Side-chain changes in a helical minibinder against a fabid glutaredoxin

The starting design is a 63-residue minibinder that lays two helices against a glutaredoxin from the fabids. All structures and binding outcomes described here come from computational prediction, and none has been measured.

Target sequence: MQEAIPYRTNWLSAGSRDPPVVIKMVSENAVIVFGKRGCCMCHVVKRLLLGLGVNPVVYEVEEDGEVKVIEELTRMVGLEDGSRSSSVQFPAVFVGGKLFGGLERVMATHISGELVPILKDAGALWL

Starting binder sequence: NDTEEKIERIIEFARIMIKLLLEWIKENYDDDDDDDDDIEEEAEKALYEIISMFEPMLRKILN

This is the structural model for those sequences.
Amino acid sequence: MQEAIPYRTNWLSAGSRDPPVVIKMVSENAVIVFGKRGCCMCHVVKRLLLGLGVNPVVYEVEEDGEVKVIEELTRMVGLEDGSRSSSVQFPAVFVGGKLFGGLERVMATHISGELVPILKDAGALWL
Amino acid sequence: NDTEEKIERIIEFARIMIKLLLEWIKENYDDDDDDDDDIEEEAEKALYEIISMFEPMLRKILN
């Protein structure tokens, strides 16, 4: 019978438990973009944010790691909501440690004028 | 009028999106390692996705 994996990871202790890499990346950066390597839409999202004066961290996922990262991000978002959630789609933008959305959400909030205030509240835009 | 301002912002953003897409094509199409047609397919998919994002917004405003 296989070992009880959750039990072993749990006793690494609360003070030194390493969360999955994606949780750490999201919590450490005001704006981070997850996208596939070679993805045109990820490039577009990055350039839009740079044009606003934001310097996002961009995490490009290799093709063979894409499914795993999407699953980790989806699980993280679902746990924070405490409810079922749609799967995360690349490019995925996180602002202030929370899933913001993809290019469509960036576009819509930019057009409505909501995007800059959201970025300022997260500390991503200091000008 | 508020509707005209929204249309102008949508058109401006579409121009920016298309410009960024063309820049991406230019960077990837001239790359030594990318002689295959996968770049054209990725660019076509991206263009379709961009159009799909803007079409509902424009249709709502124009109706």
């Amino acid at each position: 019978m296989q070992e009880a994996i959750p039990y072993r990871t749990n006793w690494l202790s609360a003070g030194s438990r390493d969360p999955p890499v994606v949780i750490k990346m999201v919590s450490e950066n005001a704006v981070i973009v997850f996208g596939k390597r070679g993805c045109c839409m990820c490039h577009v999202v990055k350039r839009l944010l740079l044009g606003l004066g934001v310097n996002p961290v961009v995490y490009e996922v290799e093709e063979d790691g894409e499914v795993k990262v999407i699953e980790e991000l989806t699980r993280m978002v679902g746990l924070e909501d405490g409810s079922r959630s749609s799967s995360v789609q690349f490019p995925a933008v996180f602002v202030g440690g929370k899933l913001f959305g993809g290019l469509e959400r960036v576009m819509a909030t930019h057009i409505s004028g909501e995007l800059v205030p959201i970025l300022k509240d997260a500390g991503a835009l200091w000008l | 009028n508020d509707t005209e301002e929204k249309i102008e912002r949508i058109i401006e953003f579409a121009r920016i999106m298309i410009k960024l897409l063309l820049e991406w094509i230019k960077e990837n199409y001239d790359d030594d390692d990318d002689d295959d047609d996968d770049i054209e397919e990725e660019a076509e998919k991206a263009l379709y996705e961009i159009i799909s994002m803007f079409e509902p917004m424009l249709r709502k405003i124009l109706n």

The binder's first helix places Phe13, Met17 and Leu20 against a largely hydrophobic surface formed by the target's Val44, Leu48, Leu103, Met107 and His110. On one side, Arg9 and Ile10 of the binder meet target Ile111; on the other, Leu21 and Trp24 meet target Cys40, and Glu23 pairs with target Arg47. The second helix brings Ala46 to the target's Cys40 and Met41, and Met53, Phe54 and Met57 to the region around its Met107. Each variant is built from and compared with the incumbent, the best design so far.

There is reason to expect that L20M/M53L makes binding to the target weaker. In the starting design, Leu20 of the first helix rests against target Val44, Arg47 and Leu48, while Met53 of the second reaches target Leu103, Glu104 and Met107. The variant has no reliably predicted binding arrangement. Both changes preserve hydrophobicity but exchange branched and unbranched side chains, so shape may matter at one or both sites. The starting design remains the incumbent.

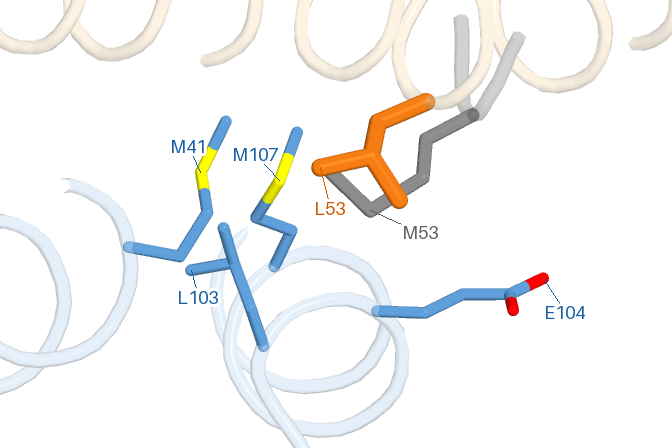
The M53L change near target Met41, Leu103, Glu104 and Met107, with the old side chain in gray, the new one in orange and the target's residues in blue. Dashes in these pictures mark polar contacts in a single prediction; the text follows the consensus of the predictions, so the two can differ.

Introducing F54I into the binder increases its predicted affinity for the target. The aromatic ring on the second helix gives way to a smaller, branched side chain, which touches target Met107 just as the ring did. The binder's Met53 meanwhile loses its contact with Met107, so the contacts offer no evident reason for the gain. F54I is carried forward.

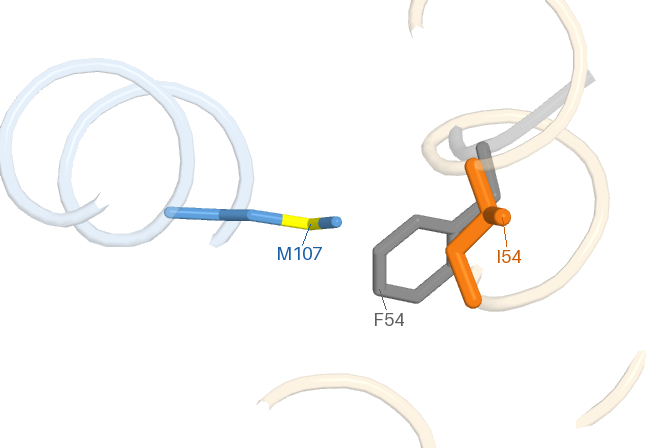
The F54I change beside target Met107.

If F13K is introduced, the predicted verdict for binding is severe impairment. Phe13 lies against target Leu48, Met107 and His110, and with lysine in its place the complex can no longer be modelled with confidence. The likely cause is that a flexible, charged side chain is costly to bury and cannot reproduce the broad face of a ring. The change is discarded.

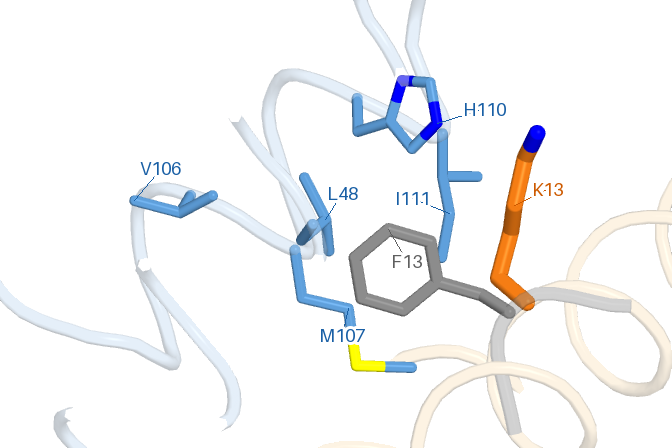
The F13K change with target Leu48, Val106, Met107, His110 and Ile111.

For E27P/E42H, the model indicates greatly impaired binding. Glu27, in the first helix, only grazes target His43, whereas Glu42, in the second, lies against target Cys40 and hydrogen-bonds to its backbone. No dependable placement emerges for the variant. Proline may disrupt the helix and histidine may fail to keep the hydrogen bond, but the two effects cannot be separated. Neither change is kept.

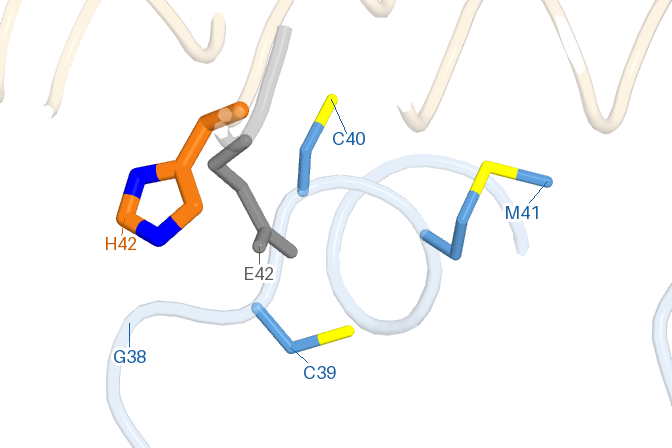
The E42H change near target Gly38, Cys39, Cys40 and Met41, with the variant laid onto the earlier design's pose.

Under E23R, predicted affinity for the target goes down sharply. Glu23 forms a salt bridge from the first helix to target Arg47, and the variant's position on the target becomes uncertain. Reversing the charge presumably replaces an attraction with repulsion between arginines. The incumbent keeps its glutamate.

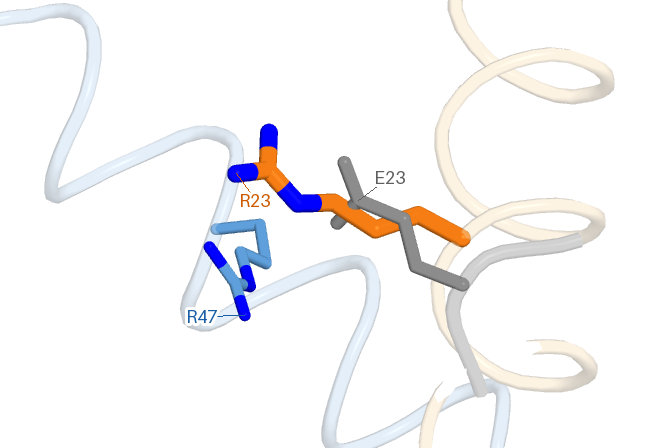
The E23R change beside target Arg47.

There is reason to expect that I50P weakens binding. Ile50 makes only glancing contact with target Met41, while the proline sits against both Cys40 and Met41 as the binder shifts. Elsewhere, the binder's Ile16, Leu21 and Glu27 gain interactions with target Met107, Val44 and Arg47, respectively. However, Phe13 loses target Leu48 and His110, and Glu42 loses its hydrogen bond to Cys40. Proline lacks the backbone NH that a helix uses for hydrogen bonding, and it plausibly distorts the second helix at a cost the new contacts do not repay. Ile50 stays.

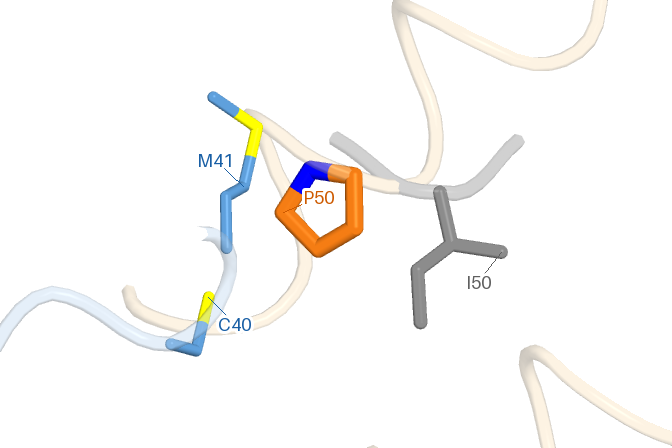
The I50P change near target Cys40 and Met41, with the old binder laid onto the new pose.

Introducing P56R raises the binder's computed affinity for the target. Pro56 has no persistent target contact, whereas arginine forms a salt bridge with target Glu104. Around target Met41, the binder's Ile50 gains a contact and Glu49 loses one, while Ile54 loses its contact with target Met107. The charge pair is a plausible source of the gain, and removing a proline from the second helix may also help. P56R joins F54I in the incumbent.

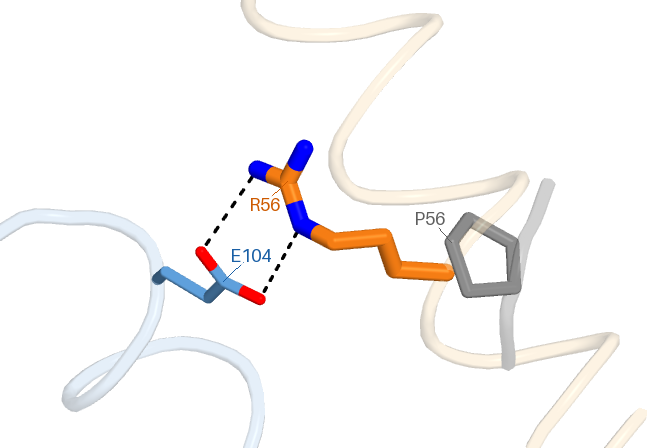
The P56R change beside target Glu104.

If F13Y is introduced, the forecast for binding is improvement. Tyrosine preserves the ring's contacts with target Leu48, Met107 and His110, extends them to Ile111, and adds a hydrogen bond to His110. The binder's Ile54 also regains target Met107. This site appears to suit a large aromatic ring with a polar tip, which can cover the hydrophobic surface while engaging the histidine. F13Y is adopted.

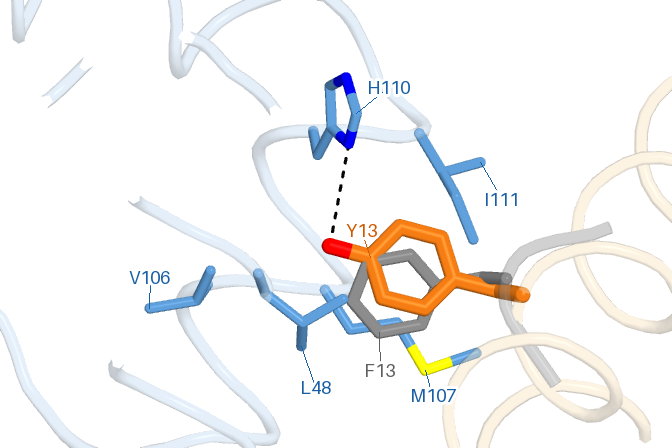
The F13Y change with target Leu48, Val106, Met107, His110 and Ile111.

For N1S/E49S, the model indicates essentially unaltered binding. Position 1, in the binder's terminal loop, has no lasting target contact as either asparagine or serine. At position 49 in the second helix, serine touches target Met41, as glutamate can, which suggests that neither length nor negative charge is essential there. The incumbent is retained.

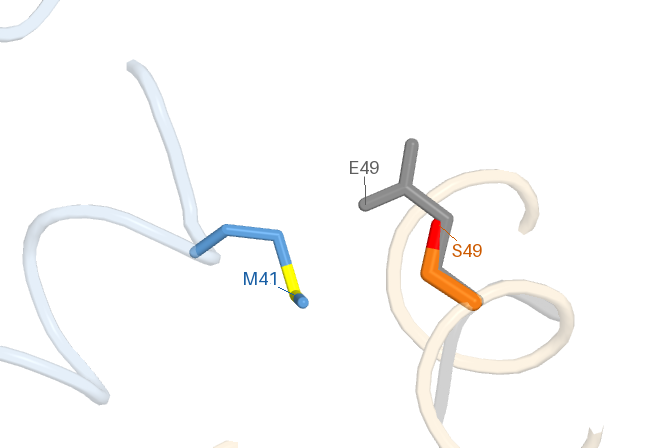
The E49S change beside target Met41.

Under Y13H, modelled affinity for the target goes down. Histidine still hydrogen-bonds to target His110 and touches Met107, His110 and Ile111, but it does not reach Leu48, and the binder's Ile54 loses target Met107. Together with the phenylalanine and lysine results, this suggests that the hydrogen bond helps most when carried on a large, mostly nonpolar ring. Tyr13 remains.

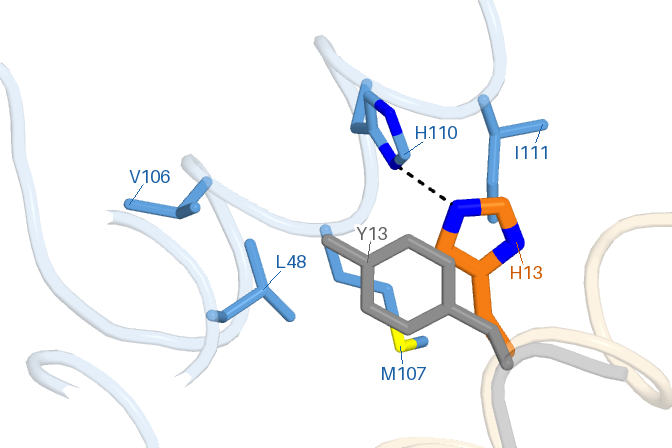
The Y13H change with target Leu48, Val106, Met107, His110 and Ile111.

There is reason to expect that D36A/A46G makes binding stronger. Both positions belong to the second helix, and position 36 has no regular target contact before or after. Ala46 lies against target Cys40 and Met41, which glycine only brushes, so added contact does not explain the result. Removing the methyl group might ease a tight approach, or alanine at position 36 might stabilize the helix in a very acidic stretch. Neither change can be credited alone, and both enter the incumbent.

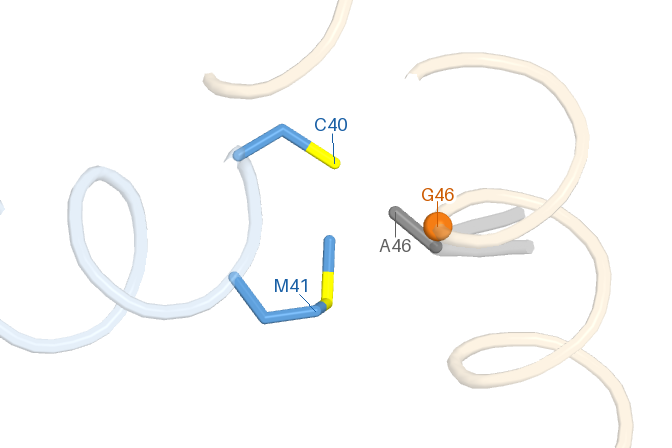
The A46G change near target Cys40 and Met41.

Introducing I54L leaves the predicted affinity about the same. In this incumbent, Ile54 is only marginally in touch with target Met107, and leucine has no consistent target contact. The position seems peripheral enough to accept either aliphatic shape. Ile54 is kept.

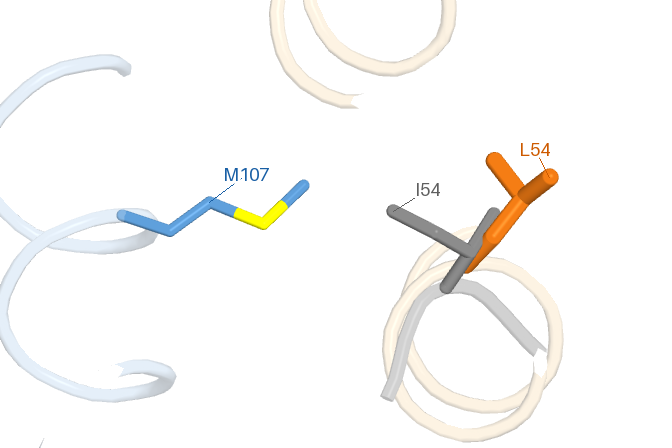
The I54L change beside target Met107.

If E42L is introduced, the computed verdict is a large impairment of binding. Glu42 lies along the target's Cys39 and Cys40, where a loop enters a helix, and hydrogen-bonds to the Cys40 backbone. Leucine cannot make that bond and merely skims target Gly38 and Cys40. Backbone NH groups at the start of a helix often favor a carboxylate partner, which may explain why a hydrocarbon serves so poorly. The change is rejected.

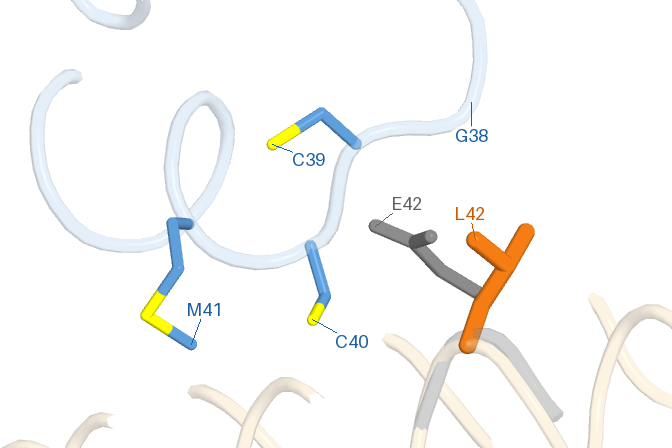
The E42L change near target Gly38, Cys39, Cys40 and Met41.

For L20I/E42Q, the model indicates impaired binding. Ile20 meets the same target residues as leucine, namely Val44, Arg47 and Leu48. Gln42 hydrogen-bonds to the backbone of target Gly38 and Cys40 but loses the close packing against Cys39 and Cys40. The binder's Ile10 and Met17 gain target Ile111 and Leu48, respectively, while Tyr13 loses Ile111. Either the altered branching or the lost charge could be responsible, and neither change is carried forward.

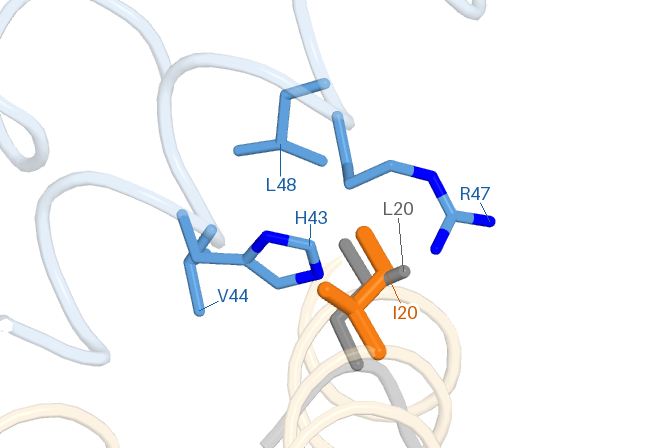
The L20I change with target His43, Val44, Arg47 and Leu48.

Under E42Q/E55A, expected affinity goes down. Position 55 in the second helix stays clear of steady target contact with either side chain. Gln42 here keeps the packing against target Cys39 and Cys40 and hydrogen-bonds to the Gly38 and Cys40 backbone, and the binder's Ile10 gains target Ile111. The contacts therefore do not account for the decline. A neutral amide may be a poorer partner for this site than a carboxylate, although glutamine is not tested alone. The incumbent stands.

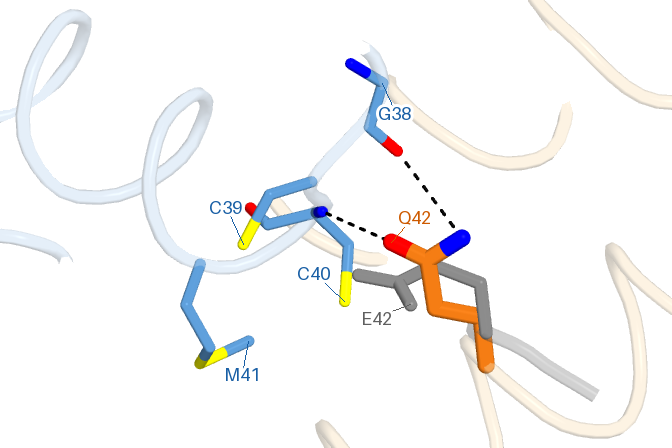
The E42Q change near target Gly38, Cys39, Cys40 and Met41.

There is reason to expect that M53F makes binding weaker. Met53 reaches target Leu103 and Glu104, whereas phenylalanine leaves Leu103 and lies against Glu104, Met107 and Ile111. The binder's Glu49 gains target Met41, but Met17 loses target Val44 and Met57 loses target Met107. The rigid ring appears to unsettle neighboring packing that a slender, flexible methionine accommodates. Met53 is retained.

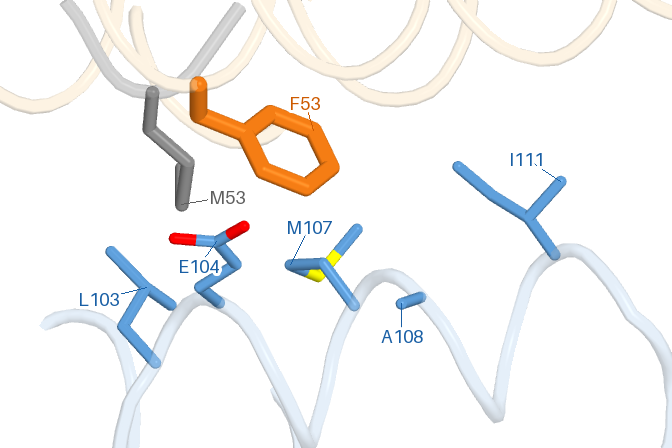
The M53F change with target Leu103, Glu104, Met107, Ala108 and Ile111.

Introducing E42K decreases the predicted affinity. Lysine only lightly touches target Arg37, Gly38 and Cys40, without glutamate's packing or backbone hydrogen bond. Its positive charge may also be unwelcome near Arg37, though the larger decline with leucine shows that repulsion cannot be the whole explanation at this position. Glu42 stays.

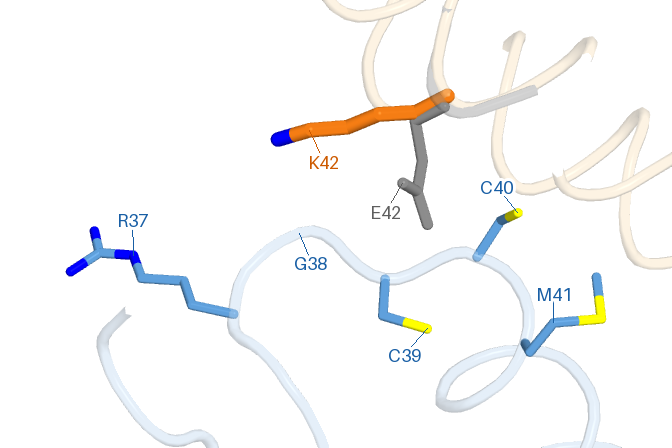
The E42K change near target Arg37, Gly38, Cys39, Cys40 and Met41.

The best design overall carries F13Y/D36A/A46G/F54I/P56R. It is predicted to bind far better than the starting design, and its interface is modelled with confidence.

Final binder sequence: NDTEEKIERIIEYARIMIKLLLEWIKENYDDDDDDADDIEEEAEKGLYEIISMIERMLRKILN

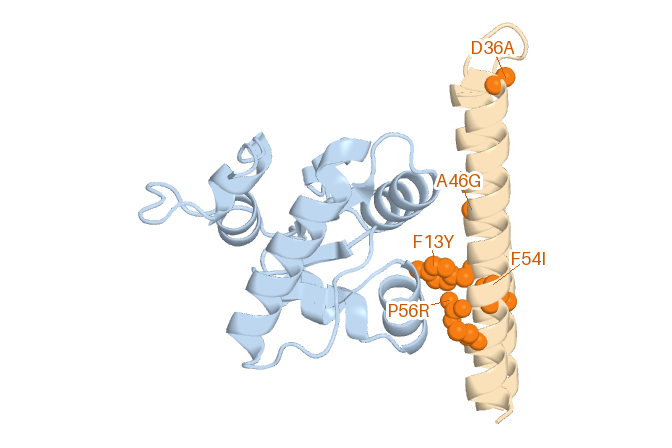
The whole final complex, with the target in pale blue, the binder in pale orange and the side chains that differ from the start as orange spheres.

Against this target, the predictions favor a hydrophobic center bordered by well-matched polar groups. Binder position 13 is best served by tyrosine, which covers target Met107 and Ile111 and hydrogen-bonds to His110. Met17, Leu20, Met53 and Met57 supply nonpolar packing across the target's Val44, Leu48, Leu103, Met107 and Ala108, while Leu21, Trp24 and Ile50 cover its Cys40 and Met41. Of these, only positions 20, 50 and 53 are varied, and no variant improves on their original residues. At the margins, the predictions favor glutamate at 23 opposite target Arg47, glutamate at 42 against the Cys40 backbone, and arginine at 56 opposite target Glu104. Isoleucine or leucine suits position 54, and glycine at 46 is supported only together with alanine at 36. The choices they disfavor are lysine or histidine at 13, charge reversal at 23, loss of the carboxylate at 42, phenylalanine at 53, and proline within the contacting helices.